# Reading an antibody interface with a DUF5615 protein

The target is a DUF5615 domain-containing protein from the PVC group of bacteria. The site spans helices, a short stretch of strand and adjoining loops, where acidic and hydrophobic side chains surround a tryptophan.

Target sequence: MSEIRLYVDEDASEGAVIVALRARGIDVVTTAETGHLGVADADQLAWATEQERVLYTFNVRDFARLHGEYLSKGLRHCGIVVLPDQHCSTREKIRRVARFIRSKTAEDMSGHMEYL

Starting antibody Fv: VH: EVQLVESGGGLVQPGGSLRLSCAASGFIFRVKNMNWVRQAPGKGLEWVGEIKSRLYRGTTHYAESVKGRFTISRDDSKNSLYLQMNSLKTEDTAVYYCARQDERQDSRGNKLLFIDPWGQGTTVTVSS VL: DIVMTQTPLSLSVTPGQPASISCKSSQSLLSSNGNSRLNWVLQKPGQSPQRLIYEASNRASGVPDRFSGSGSGTDFTLKISRVEAEDVGVYYCMQLYSNITFGQGTKLEIK

The predicted pose of the binder on its target:
């Protein structure tokens, strides 16, 4: 059973959240750190999948559509986790992500989309 | 299983042209940088050039020995990499490998670069 | 282009004995994150190259622990603690700092 490794898209890569998750020993990489800013959502998901990382995003609509496309075509990604309430506090975001990481494995997330 | 399979090698006269193909499977080709590397008979490895993924706008770079004569292209819809070789010379005689540049990040966020896998190679012979 | 210089170019080793290969670059291979962009590959007779060591010191998956890489910046070493018959082939260092360049290769043979 493998721990979840995160890939955080541009809009979800809030500095205080990233620092706090890393301080908890969570493996996190951001879009900016890879140099992939401005890349289409489909290619971000493909990159996350090639890195064996779960994609963390605020963008429910676009990634729900991509997830549906993967399912219909028999394709597999390494997981998508969405925080639809992006207006909650930084502390609450950290708490929800950390709880999610502790409750799931990388294997659990293969081909799945989860809401926080 | 990750695989790269080259094809299109053969015998050609000096000044001729040849197009090599590399078929990729088992990974998401469109987000990976790709390379051509060659090996003349009895010699070491020599980089020919690269083509970046769409994440880096598909830019290409070439070894000086082939610049202006060789063109690397890719078709992401067909998971295929190509090498167009023009104005061939006898010194272009080699086994040609395609190779994937992979990028990982370690648990500290550091970027790690390596080349894996390599294809089996296709042989180009340029002789009169 | 970054020139990569390997020594020795040929090595004949009794099975069970250690082997050491040096690789020097004409300029530093250090990236901004402190890793050196130096890889080692092995080409066994009649085969395509295969990954051995990446980022100077990391063994690729499936590579025996008798292989180790060390060094930083411009000076790098590949060591085999106990050479086995399956280790025969040509070893190349390869830099990924810029346009890829290779060392000349070191041919390892069993005595």
């Amino acid at each position: 059973m493998s721990e979840i490794r995160l890939y955080v898209d541009e809009d979800a890569s809030e500095g205080a959240v990233i620092v706090a998750l890393r301080a908890r020993g969570i493996d996190v990489v951001t879009t900016a750190e890879t140099g992939h800013l401005g890349v289409a959502d489909a290619d971000q998901l493909a990159w996350a999948t090639e890195q064996e990382r779960v994609l963390y995003t605020f963008n429910v609509r676009d990634f729900a559509r991509l997830h549906g496309e993967y399912l219909s075509k028999g394709l597999r990604h390494c997981g998508i986790v969405v925080l639809p309430d992006q207006h909650c506090s930084t502390r609450e975001k950290i708490r929800r992500v950390a709880r999610f990481i502790r409750s799931k494995t990388a294997e659990d997330m293969s081909g799945h989309m989860e809401y926080l | 299983e990750v695989q790269l399979v080259e094809s299109g090698g053969g015998l050609v006269q000096p000044g001729g042209s040849l197009r090599l193909s590399c078929a990729a499977s088992g990974f998401i080709f469109r987000v990976k940088n790709m390379n051509w590397v060659r090996q003349a008979p009895g010699k070491g490895l020599e980089w020919v050039g690269e083509i970046k993924s769409r994440l880096y706008r598909g830019t290409t770079h070439y070894a000086e020995s082939v610049k202006g004569r060789f063109t690397i292209s890719r078709d992401d819809s067909k998971n295929s990499l190509y090498l167009q070789m023009n104005s061939l010379k006898t010194e272009d005689t080699a086994v040609y490998y395609c190779a994937r540049q992979d990028e990982r990040q370690d648990s500290r966020g550091n970027k790690l670069l390596f080349i894996d896998p390599w294809g089996q190679g296709t042989t180009v012979t340029v002789s009169s | 282009d970054i020139v990569m210089t390997q020594t020795p170019l040929s090595l004949s080793v009794t099975p069970g004995q250690p082997a050491s290969i040096s690789c020097k670059s004409s300029q530093s291979l250090l990236s901004s994150n402190g890793n050196s962009r130096l890889n080692w590959v092995l080409q066994k007779p009649g085969q395509s190259p295969q990954r051995l060591i990446y980022e100077a010191s990391n063994r690729a998956s499936g590579v025996p622990d008798r292989f180790s890489g060390s060094g930083s910046g411009t000076d790098f070493t590949l060591k085999i603690s106990r050479v086995e018959a399956e280790d025969v082939g040509v070893y190349y260092c390869m830099q990924l700092y810029s346009n890829i360049t290779f060392g000349q290769g070191t041919k390892l043979e069993i005595k």

All structures and binding effects here are computer predictions, not measurements. Antibody residues carry H: or L: for the heavy or light chain, target residues have no prefix, and numbering is sequential along each chain. Each candidate is made from, and compared with, the best design so far, called the reference.

In the starting model, CDR-H1 lies along the target helix running from Asp43 to Gln51. CDR-H2 meets His36, Val39, Asp43 and Trp47, while CDR-H3 reaches Val29, Thr34, Trp47 and the end of that helix.

## Charged side chains in the binding loops

Candidate 1, H:Arg30Ser + L:Arg37Tyr, is predicted to bind about as well as the reference, which stays in place. Serine gives up the CDR-H1 salt bridge to Asp43, and neither side chain at the CDR-L1 position makes a lasting target contact. The bridge appears dispensable, although the paired change could mask a cost.

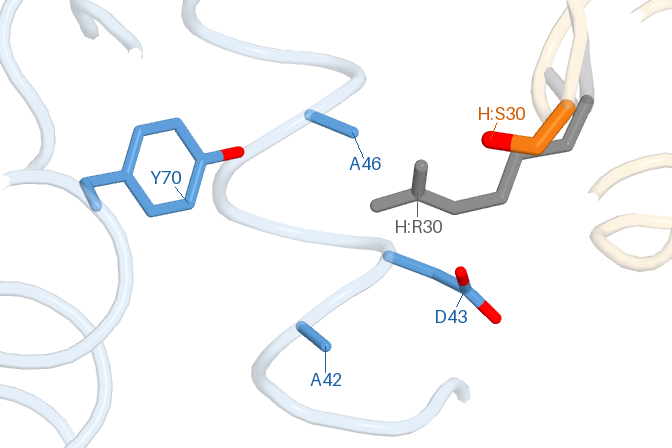
H:Arg30Ser near Asp43 and Ala46, with the old side chain gray, the new one orange and target residues blue. The close-ups each come from a single predicted structure, whose polar contacts are dashed; only those that persist from model to model count as bonds in the text.

Candidate 2, H:Arg30Ser + H:Glu103Val, underperforms in silico. In the reference, H:Glu103 of CDR-H3 rests against Trp47 and makes a backbone hydrogen bond to Gln51; the variant cannot be placed reliably. Since the serine is tolerated in candidate 1, suspicion falls on valine or the combination.

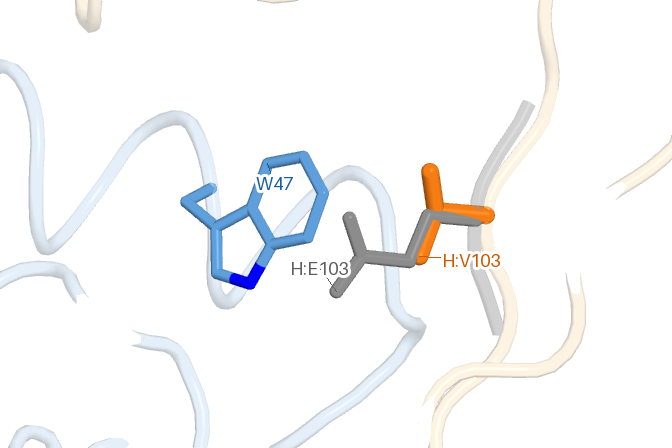
H:Glu103Val beside target Trp47.

Candidate 3 carries H:Lys111Asp alone and is predicted to bind worse. This CDR-H3 lysine only grazes Thr34, and the variant has no dependable pose, so contacts explain little. Reversing a positive charge near an acidic surface is a plausible cost.

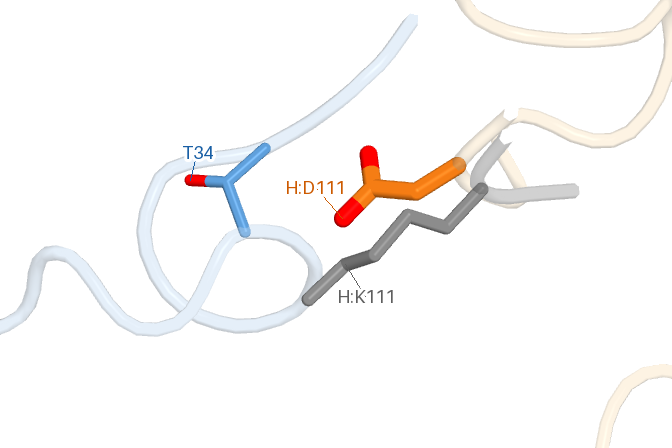
H:Lys111Asp beside target Thr34.

## The surface around Trp47

With H:Ile28Asn + H:Tyr56Asn, candidate 4 underperforms severely in silico. H:Ile28 in CDR-H1 normally covers Ala46, Thr49 and Glu50, with a backbone hydrogen bond to Glu50, whereas H:Tyr56 in CDR-H2 only brushes Thr34 and His36. No clear binding arrangement emerges. Losing the isoleucine's nonpolar packing may matter, but the two effects cannot be separated.

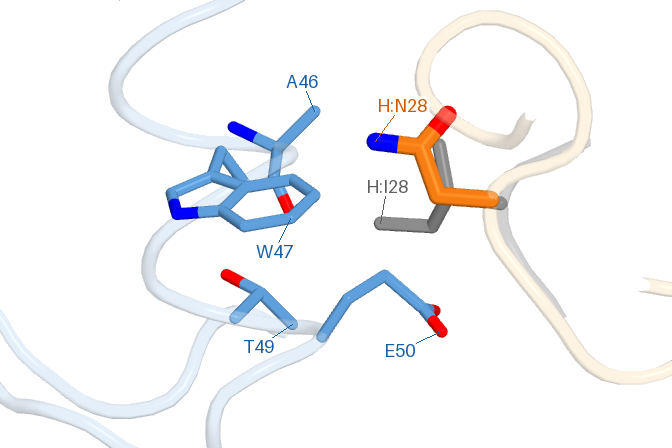
H:Ile28Asn laid onto the reference pose, near Ala46, Thr49 and Glu50.

Candidate 5, H:Ile28His + H:Leu55Ser, is predicted to bind far worse. Besides replacing that isoleucine, it removes the CDR-H2 leucine nestled among His36, Val39 and Trp47, and its placement is uncertain. Serine is probably too small and polar for this patch, though histidine may share the blame.

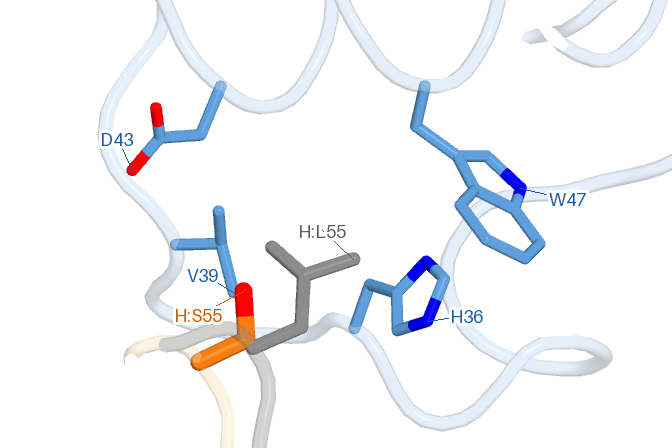
H:Leu55Ser laid onto the reference pose, among His36, Val39, Asp43 and Trp47.

Candidate 6, H:Glu103Ile, ties with the reference in silico and is not kept. Isoleucine preserves both the Trp47 packing and the backbone hydrogen bond to Gln51, so the negative charge seems unnecessary. Isoleucine also branches at its beta carbon, as valine does, so neither branching nor charge loss alone explains candidate 2.

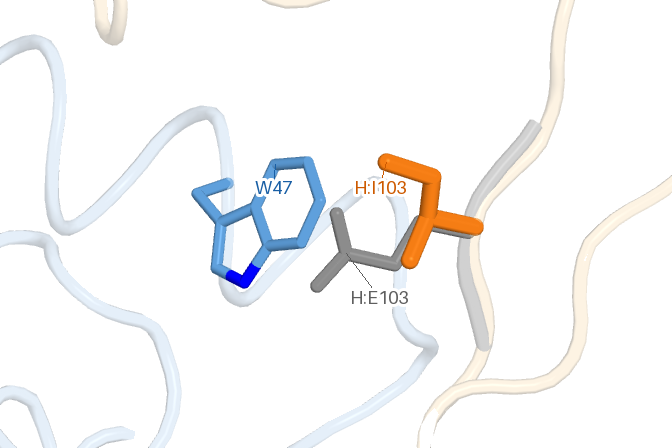
H:Glu103Ile beside target Trp47.

## CDR-H3 at the strand and CDR-H1 at the helix

Candidate 7, H:Gln105Asn + H:Ser107Gly, outperforms the starting design in silico and becomes the reference. The shorter amide keeps the Val29 contact and the backbone hydrogen bond to Arg53 but leaves Thr34, which H:Lys111 now engages through packing and a hydrogen bond to the target backbone. Where serine skimmed Asp27, H:Gly107 makes a backbone hydrogen bond to Arg22. The smaller residues may together let CDR-H3 settle differently.

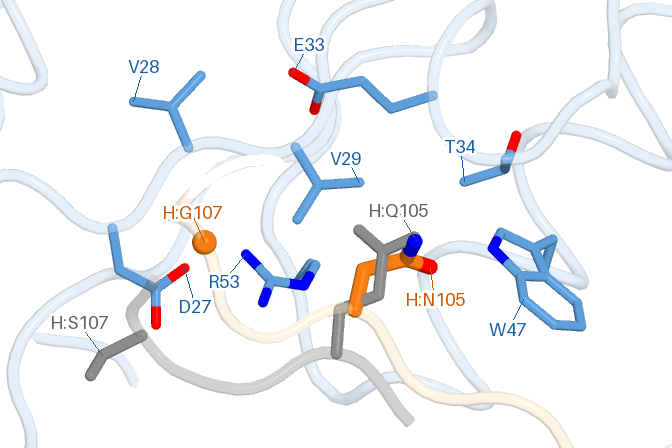
H:Gln105Asn + H:Ser107Gly with target Asp27, Val29, Thr34 and Arg53.

For candidate 8, H:Val31Met, the prediction is worse binding. In the reference, this CDR-H1 valine sits against Trp47 and Glu50; methionine contacts Asp43, Ala46 and Trp47. Meanwhile, packing is lost between H:Ile28 and Thr49, H:Lys32 and Glu50, and H:Arg54 and Asp43. The longer side chain seems to make room for itself at its neighbors' expense.

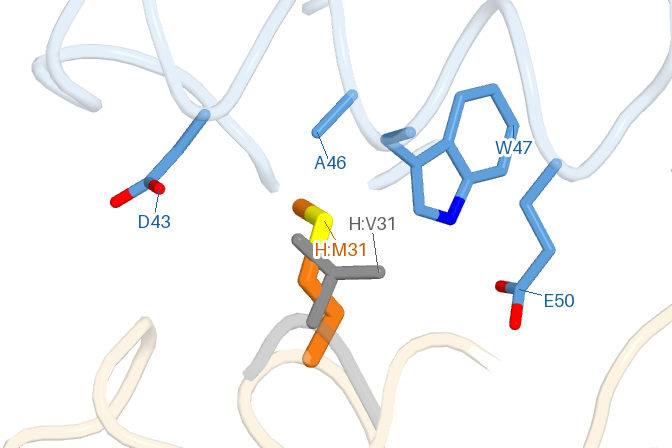
H:Val31Met among target Asp43, Ala46, Trp47 and Glu50.

Candidate 9 applies H:Arg30Ser + H:Glu103Val to the current reference and underperforms by a wide margin in silico. The replaced residues supply the Asp43 salt bridge and the contacts with Trp47 and Gln51. The pair is thus unfavorable in both backgrounds, but without a trustworthy pose the cause remains open.

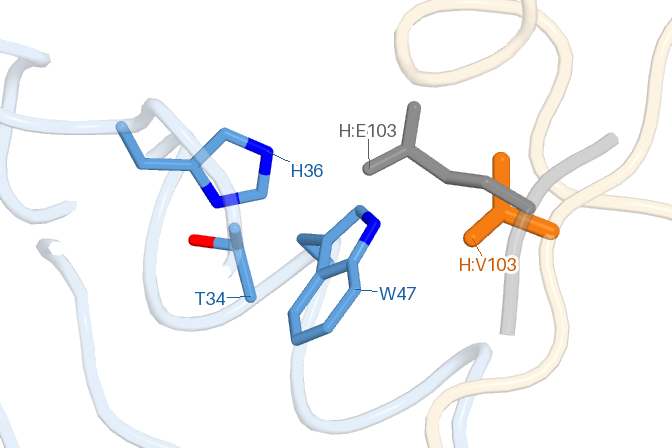
H:Glu103Val with target Thr34, His36 and Trp47.

Candidate 10, H:Phe27Asn + H:Asp106Ser, is predicted to bind much worse. H:Phe27 in CDR-H1 hardly meets Glu50, H:Asp106 in CDR-H3 hardly meets Asp27, and the variant finds no convincing placement. Such light contacts do not explain the loss. One or both residues may instead support the shape of a loop.

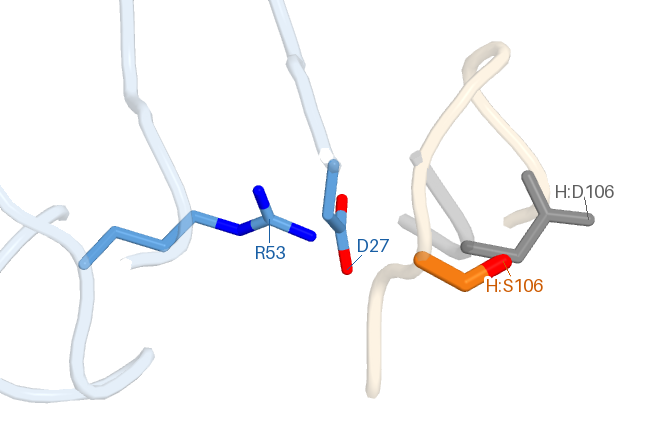
H:Asp106Ser near target Asp27 and Arg53.

Candidate 11, H:Arg30Met + H:Gly107Met, is predicted to bind better, and both changes carry forward. H:Met30 trades the Asp43 salt bridge for a glancing touch on Ala46, while H:Met107 exchanges the Arg22 hydrogen bond for packing against Asp27. Elsewhere, H:Arg100 gains a salt bridge to Glu50, but the like-charged H:Asp102 also approaches Glu50, and the backbone hydrogen bonds from H:Ile28 to Glu50 and H:Asn105 to Arg53 disappear. The new packing and bridge may outweigh these costs, though neither methionine can be credited alone.

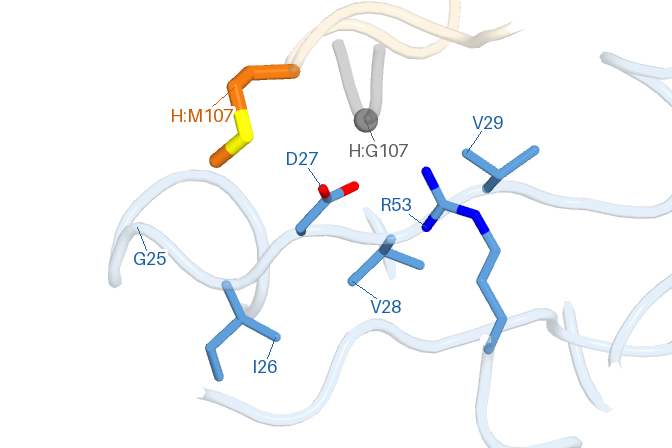
H:Gly107Met near target Gly25, Ile26, Asp27 and Arg53.

## CDR-H2 and the approach to Asp43

Candidate 12 combines H:Leu55Glu + H:Gly109Asn and greatly underperforms in silico. The reference leucine touches His36, Val39, Asp43 and Trp47, while the CDR-H3 glycine lies at the fringe of Arg22 and Glu33. The variant's pose is unresolved, but glutamate would put a charge on a largely nonpolar patch beside acidic Asp43. Both polar replacements of H:Leu55 accompany large losses, although neither is tested alone.

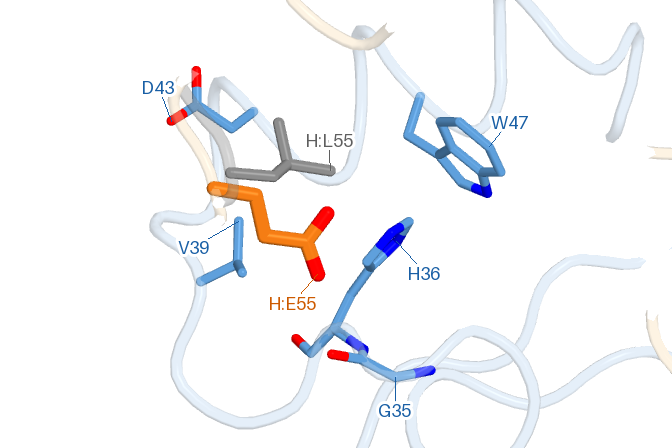
H:Leu55Glu laid onto the reference pose, near His36, Val39, Asp43 and Trp47.

Candidate 13, H:Arg54Lys, is predicted to bind worse. Both residues at this CDR-H2 position lie against Asp43 and form a salt bridge with it, so the contacts do not distinguish them. Arginine's broad guanidinium group may offer the carboxylate better hydrogen-bonding geometry.

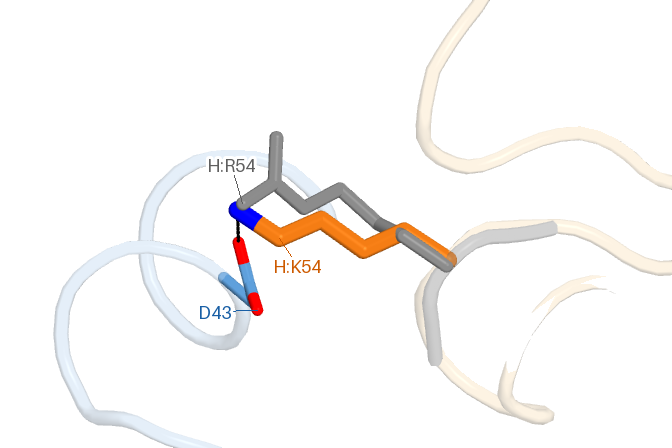
H:Arg54Lys beside target Asp43.

## Between Val29, Thr34 and Trp47

With H:Asn105Tyr, candidate 14 outperforms the reference in silico and replaces it. Asparagine contacts only Val29, whereas tyrosine spans Val29, Thr34 and Trp47. H:Tyr56 gains a hydrogen bond to the Thr34 backbone and H:Met107 reaches Gly25, while H:Glu103 loses its packing with Trp47 and H:Lys111 its packing with Thr34. The ring appears to take over that surface and fill it more effectively.

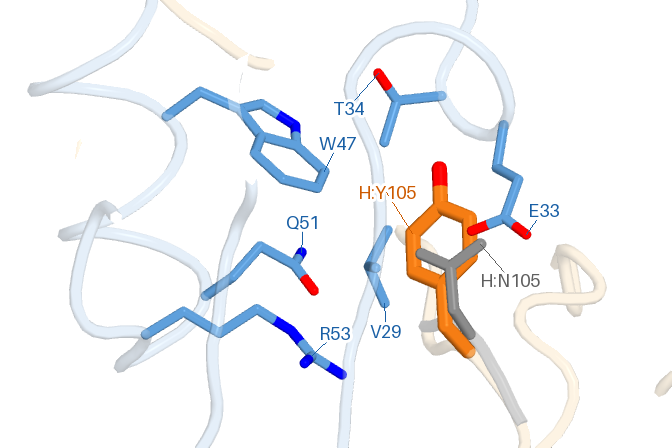
H:Asn105Tyr among target Val29, Thr34 and Trp47.

Far worse binding is predicted for candidate 15, H:Val31Ile + H:Tyr105Gly. Glycine removes the ring spanning Val29, Thr34 and Trp47, and isoleucine enlarges a valine already fitted against Ala46, Trp47 and Glu50. The complex cannot be modelled with confidence, so a cavity, crowding or both could be responsible.

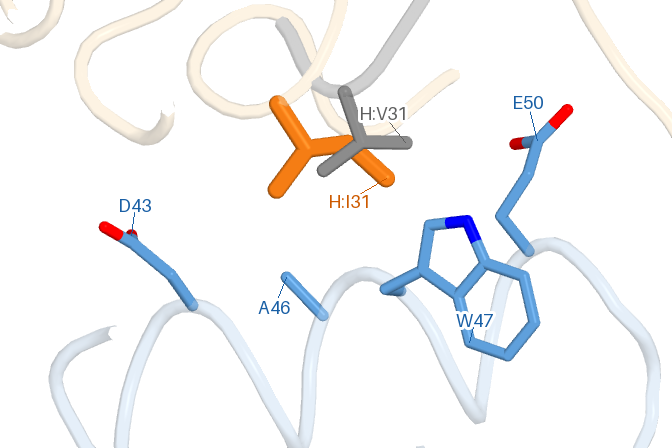
H:Val31Ile among target Asp43, Ala46, Trp47 and Glu50.

Candidate 16, H:Tyr105Gln, underperforms sharply in silico. Glutamine retains Val29 and Thr34 but misses Trp47, and H:Met107 loses Gly25. H:Glu103 and H:Lys111 regain their packing with Trp47 and Thr34, evidently without making up the difference. This single change supports the inference that the aromatic ring suits the position.

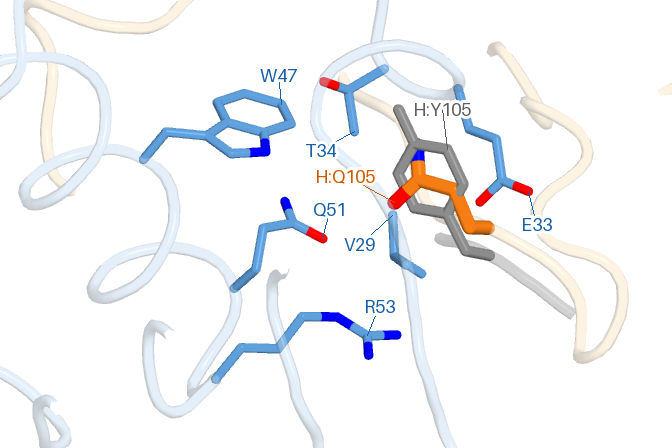
H:Tyr105Gln among target Val29, Thr34 and Trp47.

## The interface as a whole

The best design overall is candidate 14. It differs from the start by H:Arg30Met + H:Gln105Tyr + H:Ser107Met and is predicted to bind far better, with a confidently modelled interface.

Its sequence: VH: EVQLVESGGGLVQPGGSLRLSCAASGFIFMVKNMNWVRQAPGKGLEWVGEIKSRLYRGTTHYAESVKGRFTISRDDSKNSLYLQMNSLKTEDTAVYYCARQDERYDMRGNKLLFIDPWGQGTTVTVSS VL: DIVMTQTPLSLSVTPGQPASISCKSSQSLLSSNGNSRLNWVLQKPGQSPQRLIYEASNRASGVPDRFSGSGSGTDFTLKISRVEAEDVGVYYCMQLYSNITFGQGTKLEIK

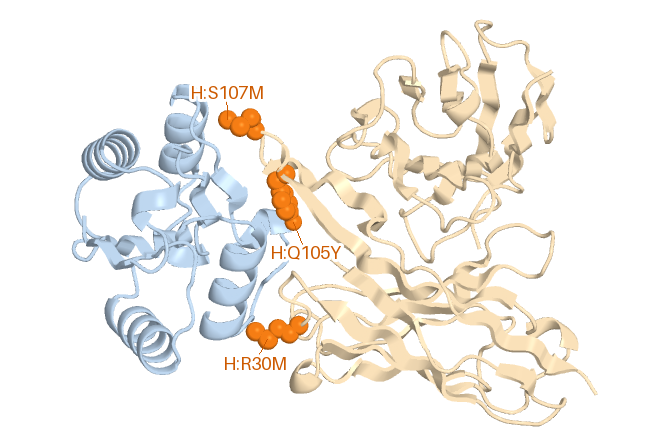
The whole final complex, with the target pale blue, the antibody pale orange and side chains that differ from the start as orange spheres.

The predictions favor a binder that surrounds target Trp47 with well-fitted hydrophobic side chains. The clearest case is H:Tyr105, whose ring also covers Val29 and Thr34. Compact H:Val31 and, on the evidence of paired changes, nonpolar H:Leu55 complete this center. Paired changes likewise support H:Ile28 against Thr49 and Glu50, and H:Met107 against Gly25 and Asp27.

Around the center, the favored design meets acidic residues with positive charge: arginine in preference to lysine at H:54 for Asp43, and H:Lys32, which is never varied, for Glu50. H:Tyr56 and H:Lys111 hydrogen-bond to the Thr34 backbone. A salt bridge from H:30 appears optional, and H:103 bonds to Gln51 through its backbone with either glutamate or isoleucine.

The predictions argue against extra bulk at H:31, aspartate at H:111, and an amide or glycine in place of the ring at H:105. With less certainty about the individual changes, they also disfavor polar replacements at H:28 and H:55, and the pairs H:Arg30Ser + H:Glu103Val and H:Phe27Asn + H:Asp106Ser.